Residue replacements in a nanobody designed against a TlpA family reductase

The target is a TlpA family protein disulfide reductase from Sphingobacterium sp. SGL-16.

Target sequence: MNHVRYSQILLDFWASWCGPCRKENPHVVAAYNTFKDKGFTVFGVSLDRDSQKEAWIKAIKDDGLDQWTHVSDLKFWSNEAALKYGVTGIPQNYLIDPSGKIIAKNLRGEQLHKTLEALLK

Starting nanobody (numbered sequentially, as is the target): QVQLQESGGGLVQAGGSLRLSCAASGHTFSINAMGWFRQAPGKEREFVGAISFYEDRTSYADSVKDRFTISRDNAKNTVYLEMNNLKPEDTAVYYCAATDRIYYRIDREEYYDYWGQGTQVTVSS

In silico complex, binder last:
């Protein structure tokens, strides 16, 4: 069966120390599992500090996030990706289409699923 | 959903003090910062002070620094604004606000998702 590759990427800004981010992670995992075969993936950017690297790695495992790519420069609120995207608070995310265009942002909980369902078959 | 209720407003003489309270109810376990904004007649709403529940950071507008103090009661999801040495230019409707996100800056109105109805503070000369 041919895989249709929609490069729909959820750019997800979070941190291991961010309680509301940790509460959202199960919703992101559920969306990933539902839509990963329809061209959806997640790209995680963490605002953990250098002193929190082990906590960051543990949180990825504990929350079941190890199914997709995670990066961090470990610079807390000075994270370069966060600055580039204007991220001033977390959780924050951007849904990016194959052309690299941001087509939705700040998708949380049920809204994440509904948006992906509408965009992906 | 979060509901905010301000109390403690009223009429006070210049140089006097008031203590405002803002109690949060509903899904309060998700609140990560609370703050106070104010709006005088004919003016835009402006930041007064806030406290982030992450690391207990506070921030104050320059115009109220050293006269106003914000504190919180963690167990009750309540913040207080202690206002001392009040001046006529402090006359405004004071709004409590809350957010369920963690921000580094907590002095921006657009970061707050939940708002109270406001309480009037009037400082007479």
């Amino acid at each position: 069966m041919n895989h249709v590759r929609y490069s729909q990427i959820l750019l997800d800004f979070w941190a291991s120390w961010c309680g509301p981010c940790r509460k959202e992670n199960p919703h992101v995992v559920a969306a990933y599992n539902t839509f990963k075969d329809k061209g959806f993936t997640v790209f995680g950017v963490s605002l953990d500090r250098d002193s929190q690297k082990e906590a960051w790695i543990k949180a990825i495992k504990d929350d079941g996030l190890d199914q997709w790519t995670h990066v961090s420069d470990l610079k807390f609120w000075s994270n370069e990706a966060a600055l580039k995207y204007g991220v001033t608070g977390i959780p924050q995310n951007y849904l990016i289409d194959p052309s690299g265009k941001i087509i939705a942002k700040n998708l949380r909980g049920e809204q994440l699923h509904k948006t992906l369902e509408a965009l992906l078959k | 959903q979060v509901q905010l209720q301000e109390s403690g407003g009223g009429l006070v003489q210049a140089g006097g003090s008031l203590r405002l309270s803002c109690a949060a109810s509903g899904h309060t376990f998700s609140i990560n910062a609370m703050g106070w904004f104010r709006q005088a007649p004919g003016k835009e709403r402006e930041f007064v002070g806030a406290i982030s529940f992450y690391e207990d950071r506070t921030s104050y507008a320059d115009s109220v620094k050293d006269r106003f103090t914000i504190s919180r009661d963690n167990a009750k999801n309540t913040v207080y604004l202690e206002m001392n040495n009040l001046k006529p230019e402090d006359t405004a409707v004071y709004y409590c606000a809350a957010t369920d996100r963690i921000y580094y800056r907590i002095d921006r109105e657009e970061y707050y998702d939940y708002w109270g109805q406001g309480t009037q503070v009037t400082v007479s000369s």

All structures and effects described here come from computational prediction, and no binding has been measured.

The first variant carries Arg101→Lys in the binder's CDR3 and is predicted to be strongly deleterious. Arg101 lies near the like-charged target Arg108. Lysine keeps that charge on a smaller head group, but the variant cannot be placed reliably on the target, so the contacts offer no explanation. The starting design remains the parent sequence.

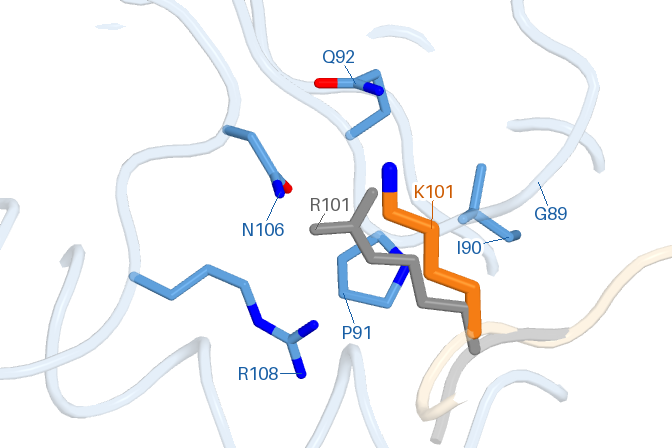
Binder Arg101→Lys, with the old side chain in gray, the new one in orange, and target Gly89, Ile90, Pro91, Gln92, Asn106 and Arg108 in blue. Throughout, dashed lines are the polar contacts of just the one model drawn; the text follows the consensus of the predictions, so the two can differ.

Asp100→Leu, also in CDR3, is predicted to bind far worse. Asp100 forms a salt bridge with target Arg108, which an uncharged leucine cannot maintain. No dependable binding mode emerges, plausibly because this charge pair helps anchor the loop. Aspartate is retained.

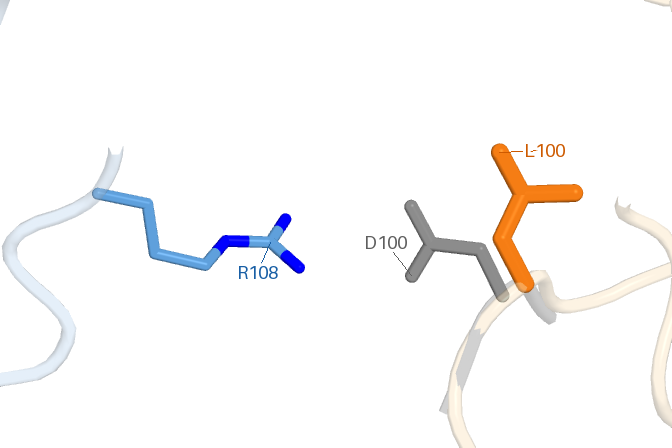
Binder Asp100→Leu beside target Arg108.

Combining Tyr54→Phe in CDR2 with Arg101→Ala and Tyr104→Phe in CDR3 is predicted to be highly damaging. In the parent sequence, binder Tyr54 rests against target Trp17 and binder Tyr104 against target Trp77. The variant keeps both rings but removes their hydroxyls, along with the charge at position 101. Its placement is uncertain, no single replacement can be blamed, and none is kept.

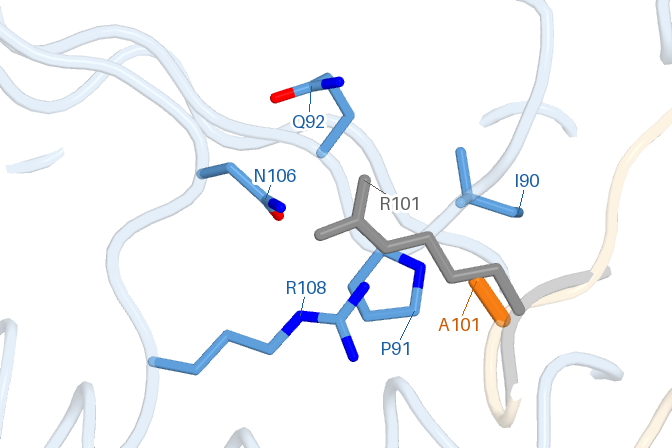
Binder Arg101→Ala with target Ile90, Pro91, Gln92, Asn106 and Arg108.

The CDR1 replacement Phe29→Tyr is predicted to be beneficial. Phe29 only grazes Lys23, in a target helix, whereas Tyr29 hydrogen-bonds to it. The bond uses the binder's backbone rather than the added hydroxyl, so any benefit from tyrosine may be indirect, through the way the loop sits. This variant becomes the parent sequence.

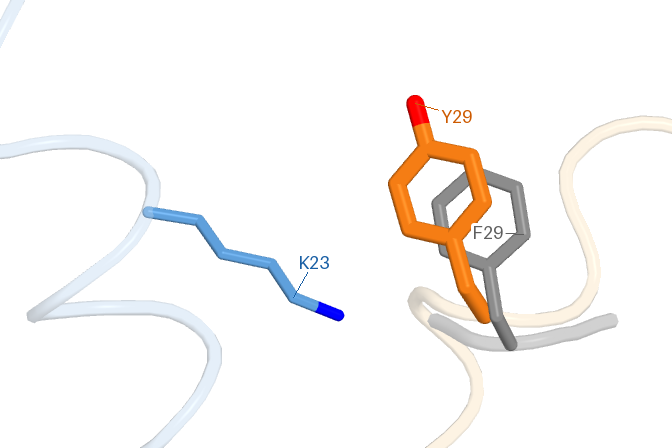
Binder Phe29→Tyr next to target Lys23.

With Tyr104→Ile in CDR3, the nanobody is predicted to bind much worse. Tyr104 lies against target Trp77 and Thr88 and shares a backbone hydrogen bond with the latter. Isoleucine is hydrophobic but branched, and may be a poor substitute for a flat ring against tryptophan, although the modelled complex is too uncertain to show this. Tyrosine stays.

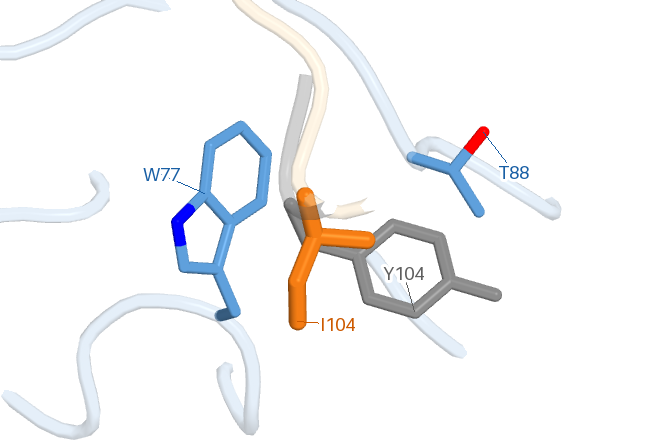
Binder Tyr104→Ile with target Trp77 and Thr88.

Ile102→Ser, in CDR3, is predicted to be advantageous. Ile102 contacts target Trp17, Cys18 and Pro20, around the Cys-Gly-Pro-Cys motif, and its backbone hydrogen-bonds to that of target Ile90. Serine gives up the nonpolar contacts but keeps the backbone bond. Meanwhile, binder Glu55 comes to rest on target Trp17, binder Tyr54 hydrogen-bonds to target Lys23, and the backbone of binder Asp100 bonds to target Arg108. The smaller side chain may let the surrounding loops settle closer. Ser102 joins Tyr29 in the parent sequence.

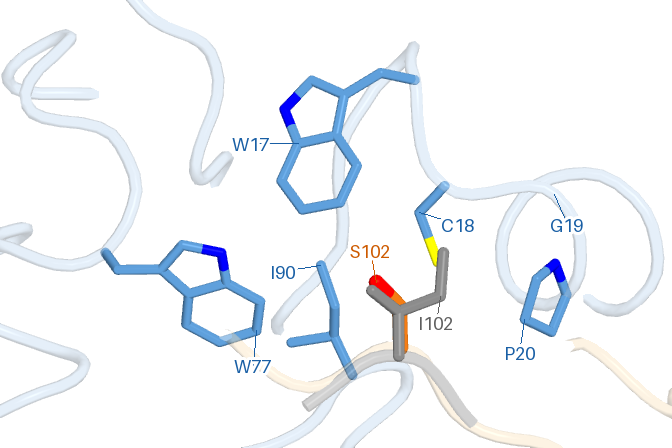
Binder Ile102→Ser among target Trp17, Cys18, Gly19, Pro20, Trp77 and Ile90.

A variant with Tyr29→Gly and Ser30→Tyr in CDR1 and Ser102→Thr in CDR3 is predicted to be strongly deleterious. Gly29 keeps the backbone bond to target Lys23 but loses the side-chain contact. Tyr30, replacing a serine that hardly reaches the target, leans on Lys23 and bonds to its backbone. Thr102 keeps the bond to target Ile90 and touches target Trp17, while binder Glu55 loses its contact with that ring. Crowding by threonine or the flexibility of glycine could contribute, but the effects are not separable here. The parent sequence is unchanged.

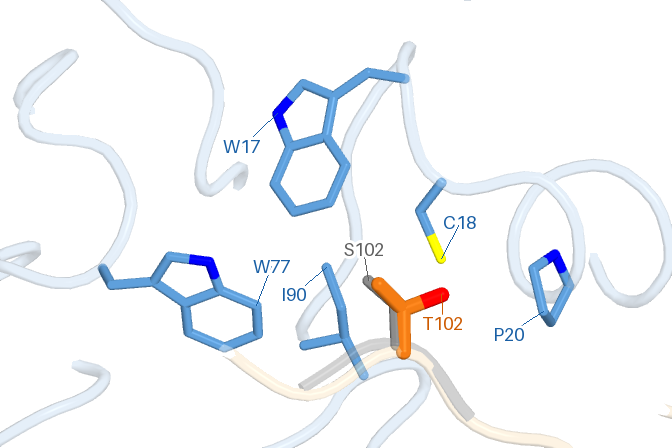
Binder Ser102→Thr with target Trp17, Cys18, Pro20, Trp77 and Ile90.

Arg101→Lys, now made alongside Tyr29 and Ser102, is predicted to be deleterious. In this parent sequence, Arg101 hydrogen-bonds to the backbone of target Gly89. Lysine instead lies along target Ile90 and Pro91 and bonds to the Pro91 backbone and to target Asn106. These new contacts look reasonable and do not explain the decline, unless the lost Gly89 bond outweighs them. Arginine is retained.

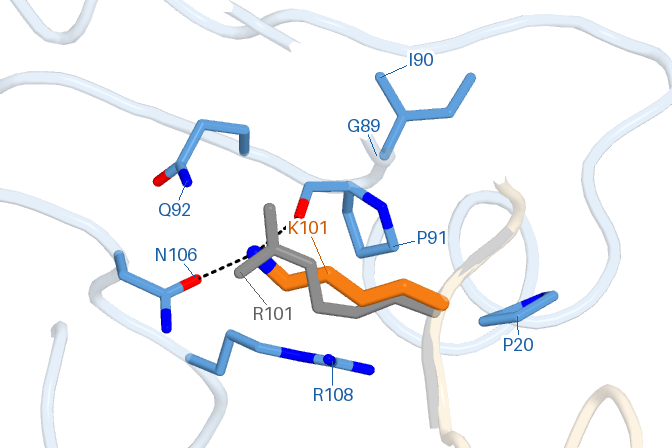
Binder Arg101→Lys with target Pro20, Gly89, Ile90, Pro91, Gln92, Asn106 and Arg108.

Tyr29→Ser in CDR1 is predicted to be neutral. Serine makes only glancing contact with target Lys23, without the backbone bond or the packing of tyrosine. Those interactions therefore seem dispensable in this background, and are unlikely to be the whole reason for the earlier gain over phenylalanine. With no advantage to serine, Tyr29 remains.

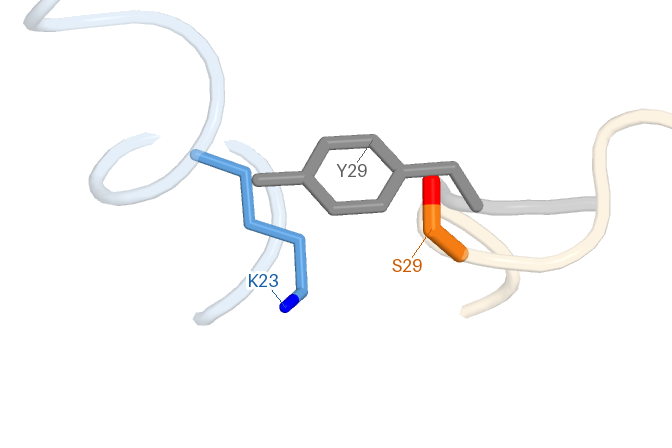
Binder Tyr29→Ser beside target Lys23.

In the same parent sequence, Asp100→Leu is predicted to be severely damaging. Both the salt bridge and the backbone hydrogen bond to target Arg108 disappear, and leucine merely brushes target Pro20, Pro91 and Arg108. A new hydrogen bond from binder Arg101 to target Gln92 does not compensate. The two leucine variants together suggest that Arg108 needs an acidic partner here, and Asp100 is kept.

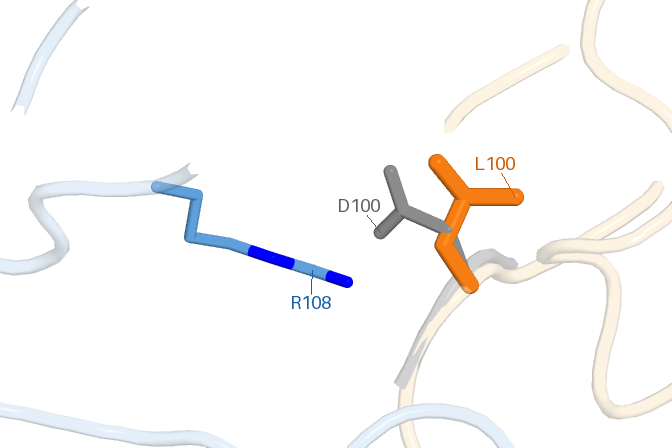
Binder Asp100→Leu and target Arg108.

Together, Tyr29→Arg and Ser30→Ala in CDR1 and Tyr111→His in CDR3 are predicted to bind worse. Arg29 exchanges the contacts with target Lys23 for a positive charge close to it. Ala30, like serine, scarcely meets the target, and His111 does not sustain the contact that tyrosine makes with target Thr88. Charge repulsion is a plausible cause, though it is not isolated. None of these replacements is carried forward.

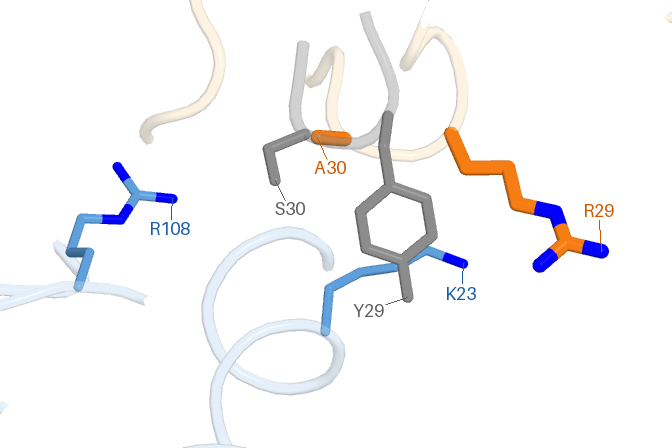
Binder Tyr29→Arg and Ser30→Ala with target Lys23 and Arg108.

On its own, Ser30→Tyr is predicted to be beneficial. Where serine only skims target Pro20 and Arg108, tyrosine reaches the target helix, lying against Lys23 and hydrogen-bonding to Glu24 and His27. A ring with a polar tip seems well suited to the hydrocarbon stem of lysine and its polar neighbors. Binder Arg101 loses its bond to target Gly89. The earlier decline with Tyr30 thus probably arose from Gly29, Thr102 or the combination. Tyr30 enters the parent sequence.

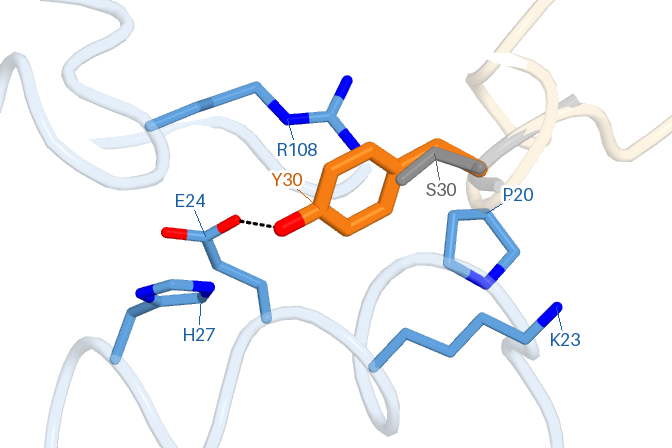
Binder Ser30→Tyr with target Pro20, Lys23, Glu24, His27 and Arg108.

With Tyr30 in place, Arg101→Lys is predicted to be tolerated, with essentially no change. Arginine now already contacts target Ile90 and bonds to the Pro91 backbone and Asn106. Lysine preserves these interactions, adds packing against Pro91 and avoids the close approach to target Arg108, while binder Tyr54 gains packing against target Lys23. The replacement may cost less here because arginine no longer has a Gly89 bond to lose, although this leaves the first variant unexplained. Arg101 stays in the parent sequence.

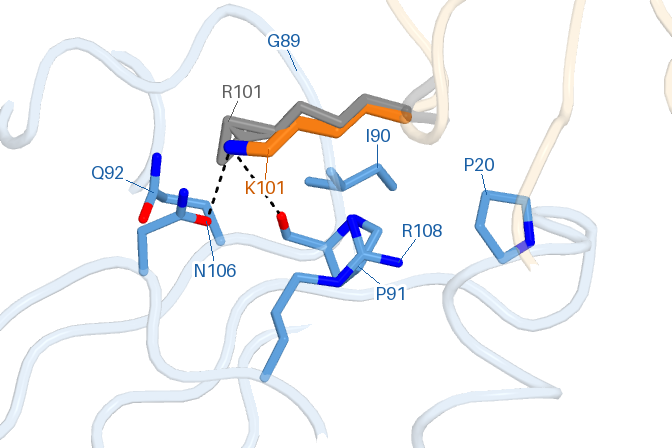
Binder Arg101→Lys among target Pro20, Gly89, Ile90, Pro91, Gln92, Asn106 and Arg108.

Ser102→Asp in CDR3 is predicted to bind worse. Aspartate keeps the backbone bond to target Ile90 and touches target Trp17, but binder Glu55 loses its contact with Trp17 and binder Tyr30 its bond to target Glu24. Isoleucine, threonine and aspartate all reach Trp17 in designs where Glu55 does not rest on it, suggesting competition for space. A charge in this largely nonpolar spot may add to the cost. Serine is retained.

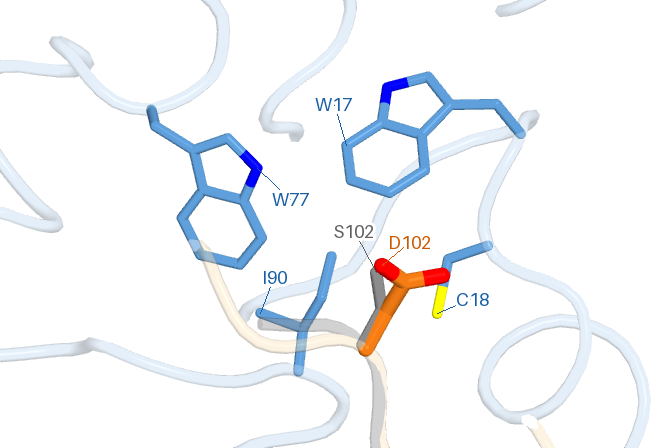
Binder Ser102→Asp with target Trp17, Cys18, Trp77 and Ile90.

The combination of Tyr54→Ser in CDR2 with Arg101→Lys and Tyr111→His in CDR3 is predicted to be advantageous. Tyr54 rests on target Gly19 and bonds to target Lys23, whereas the shorter serine bonds directly to the Gly19 backbone. Lys101 again engages target Ile90, Pro91 and Asn106. His111, like the tyrosine in this parent sequence, hardly meets target Thr88, and binder Tyr104 loses its packing there. Because Lys101 alone is neutral and position 111 is peripheral, Ser54 is a plausible contributor, but no variant isolates it. All three replacements are kept.

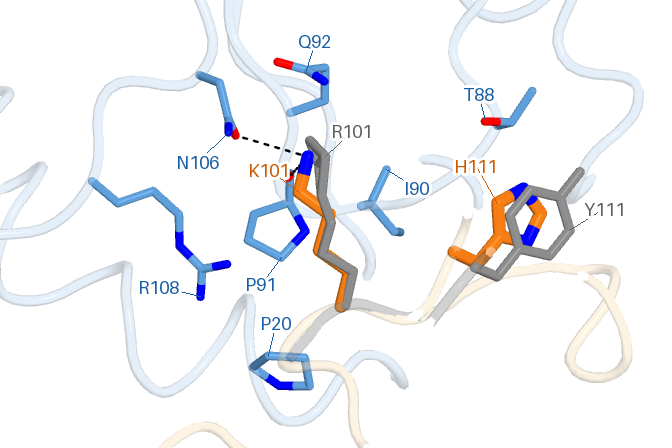
Binder Arg101→Lys and Tyr111→His with target Pro20, Thr88, Ile90, Pro91, Gln92, Asn106 and Arg108.

This variant is the best overall. It carries Phe29→Tyr, Ser30→Tyr, Tyr54→Ser, Arg101→Lys, Ile102→Ser and Tyr111→His, has a confidently modelled interface, and is predicted to bind far better than the starting nanobody.

Final sequence: QVQLQESGGGLVQAGGSLRLSCAASGHTYYINAMGWFRQAPGKEREFVGAISFSEDRTSYADSVKDRFTISRDNAKNTVYLEMNNLKPEDTAVYYCAATDKSYYRIDREEHYDYWGQGTQVTVSS

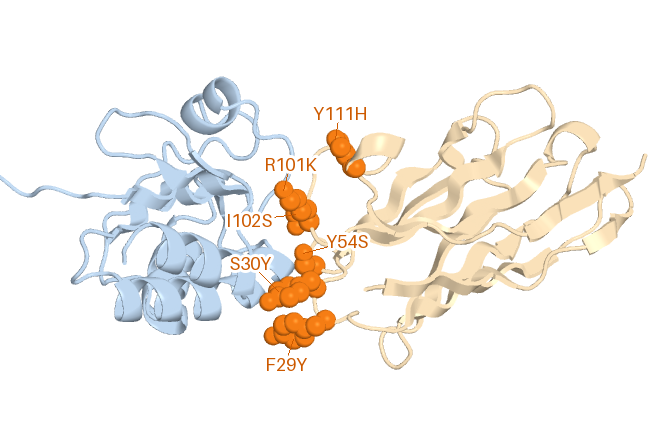
The final complex, with the target in pale blue, the binder in pale orange and side chains that differ from the start as orange spheres.

Against this target, the predictions favor a CDR3 with aspartate at 100 to pair with target Arg108, a small serine at 102 whose backbone bonds to target Ile90, and tyrosine at 104 against target Trp77. Binder Lys101 fits along target Ile90, Pro91 and Asn106, but its merit relative to arginine depends on the surrounding sequence. Binder Tyr103 on target Thr88 and Gly89, Asn32 on target Pro20 and Glu55 on target Trp17 also form part of the interface, though none of these three is varied.

At the target helix, the predictions favor tyrosine at binder position 30, reaching Lys23 and His27. Position 29 accepts tyrosine or serine, and serine at 54 suits the target Gly19 backbone, with support only from a combined variant. They disfavor leucine in place of the acid at 100, isoleucine in place of the ring at 104, larger or charged side chains at 102 and, less certainly, a positive charge at 29 beside target Lys23.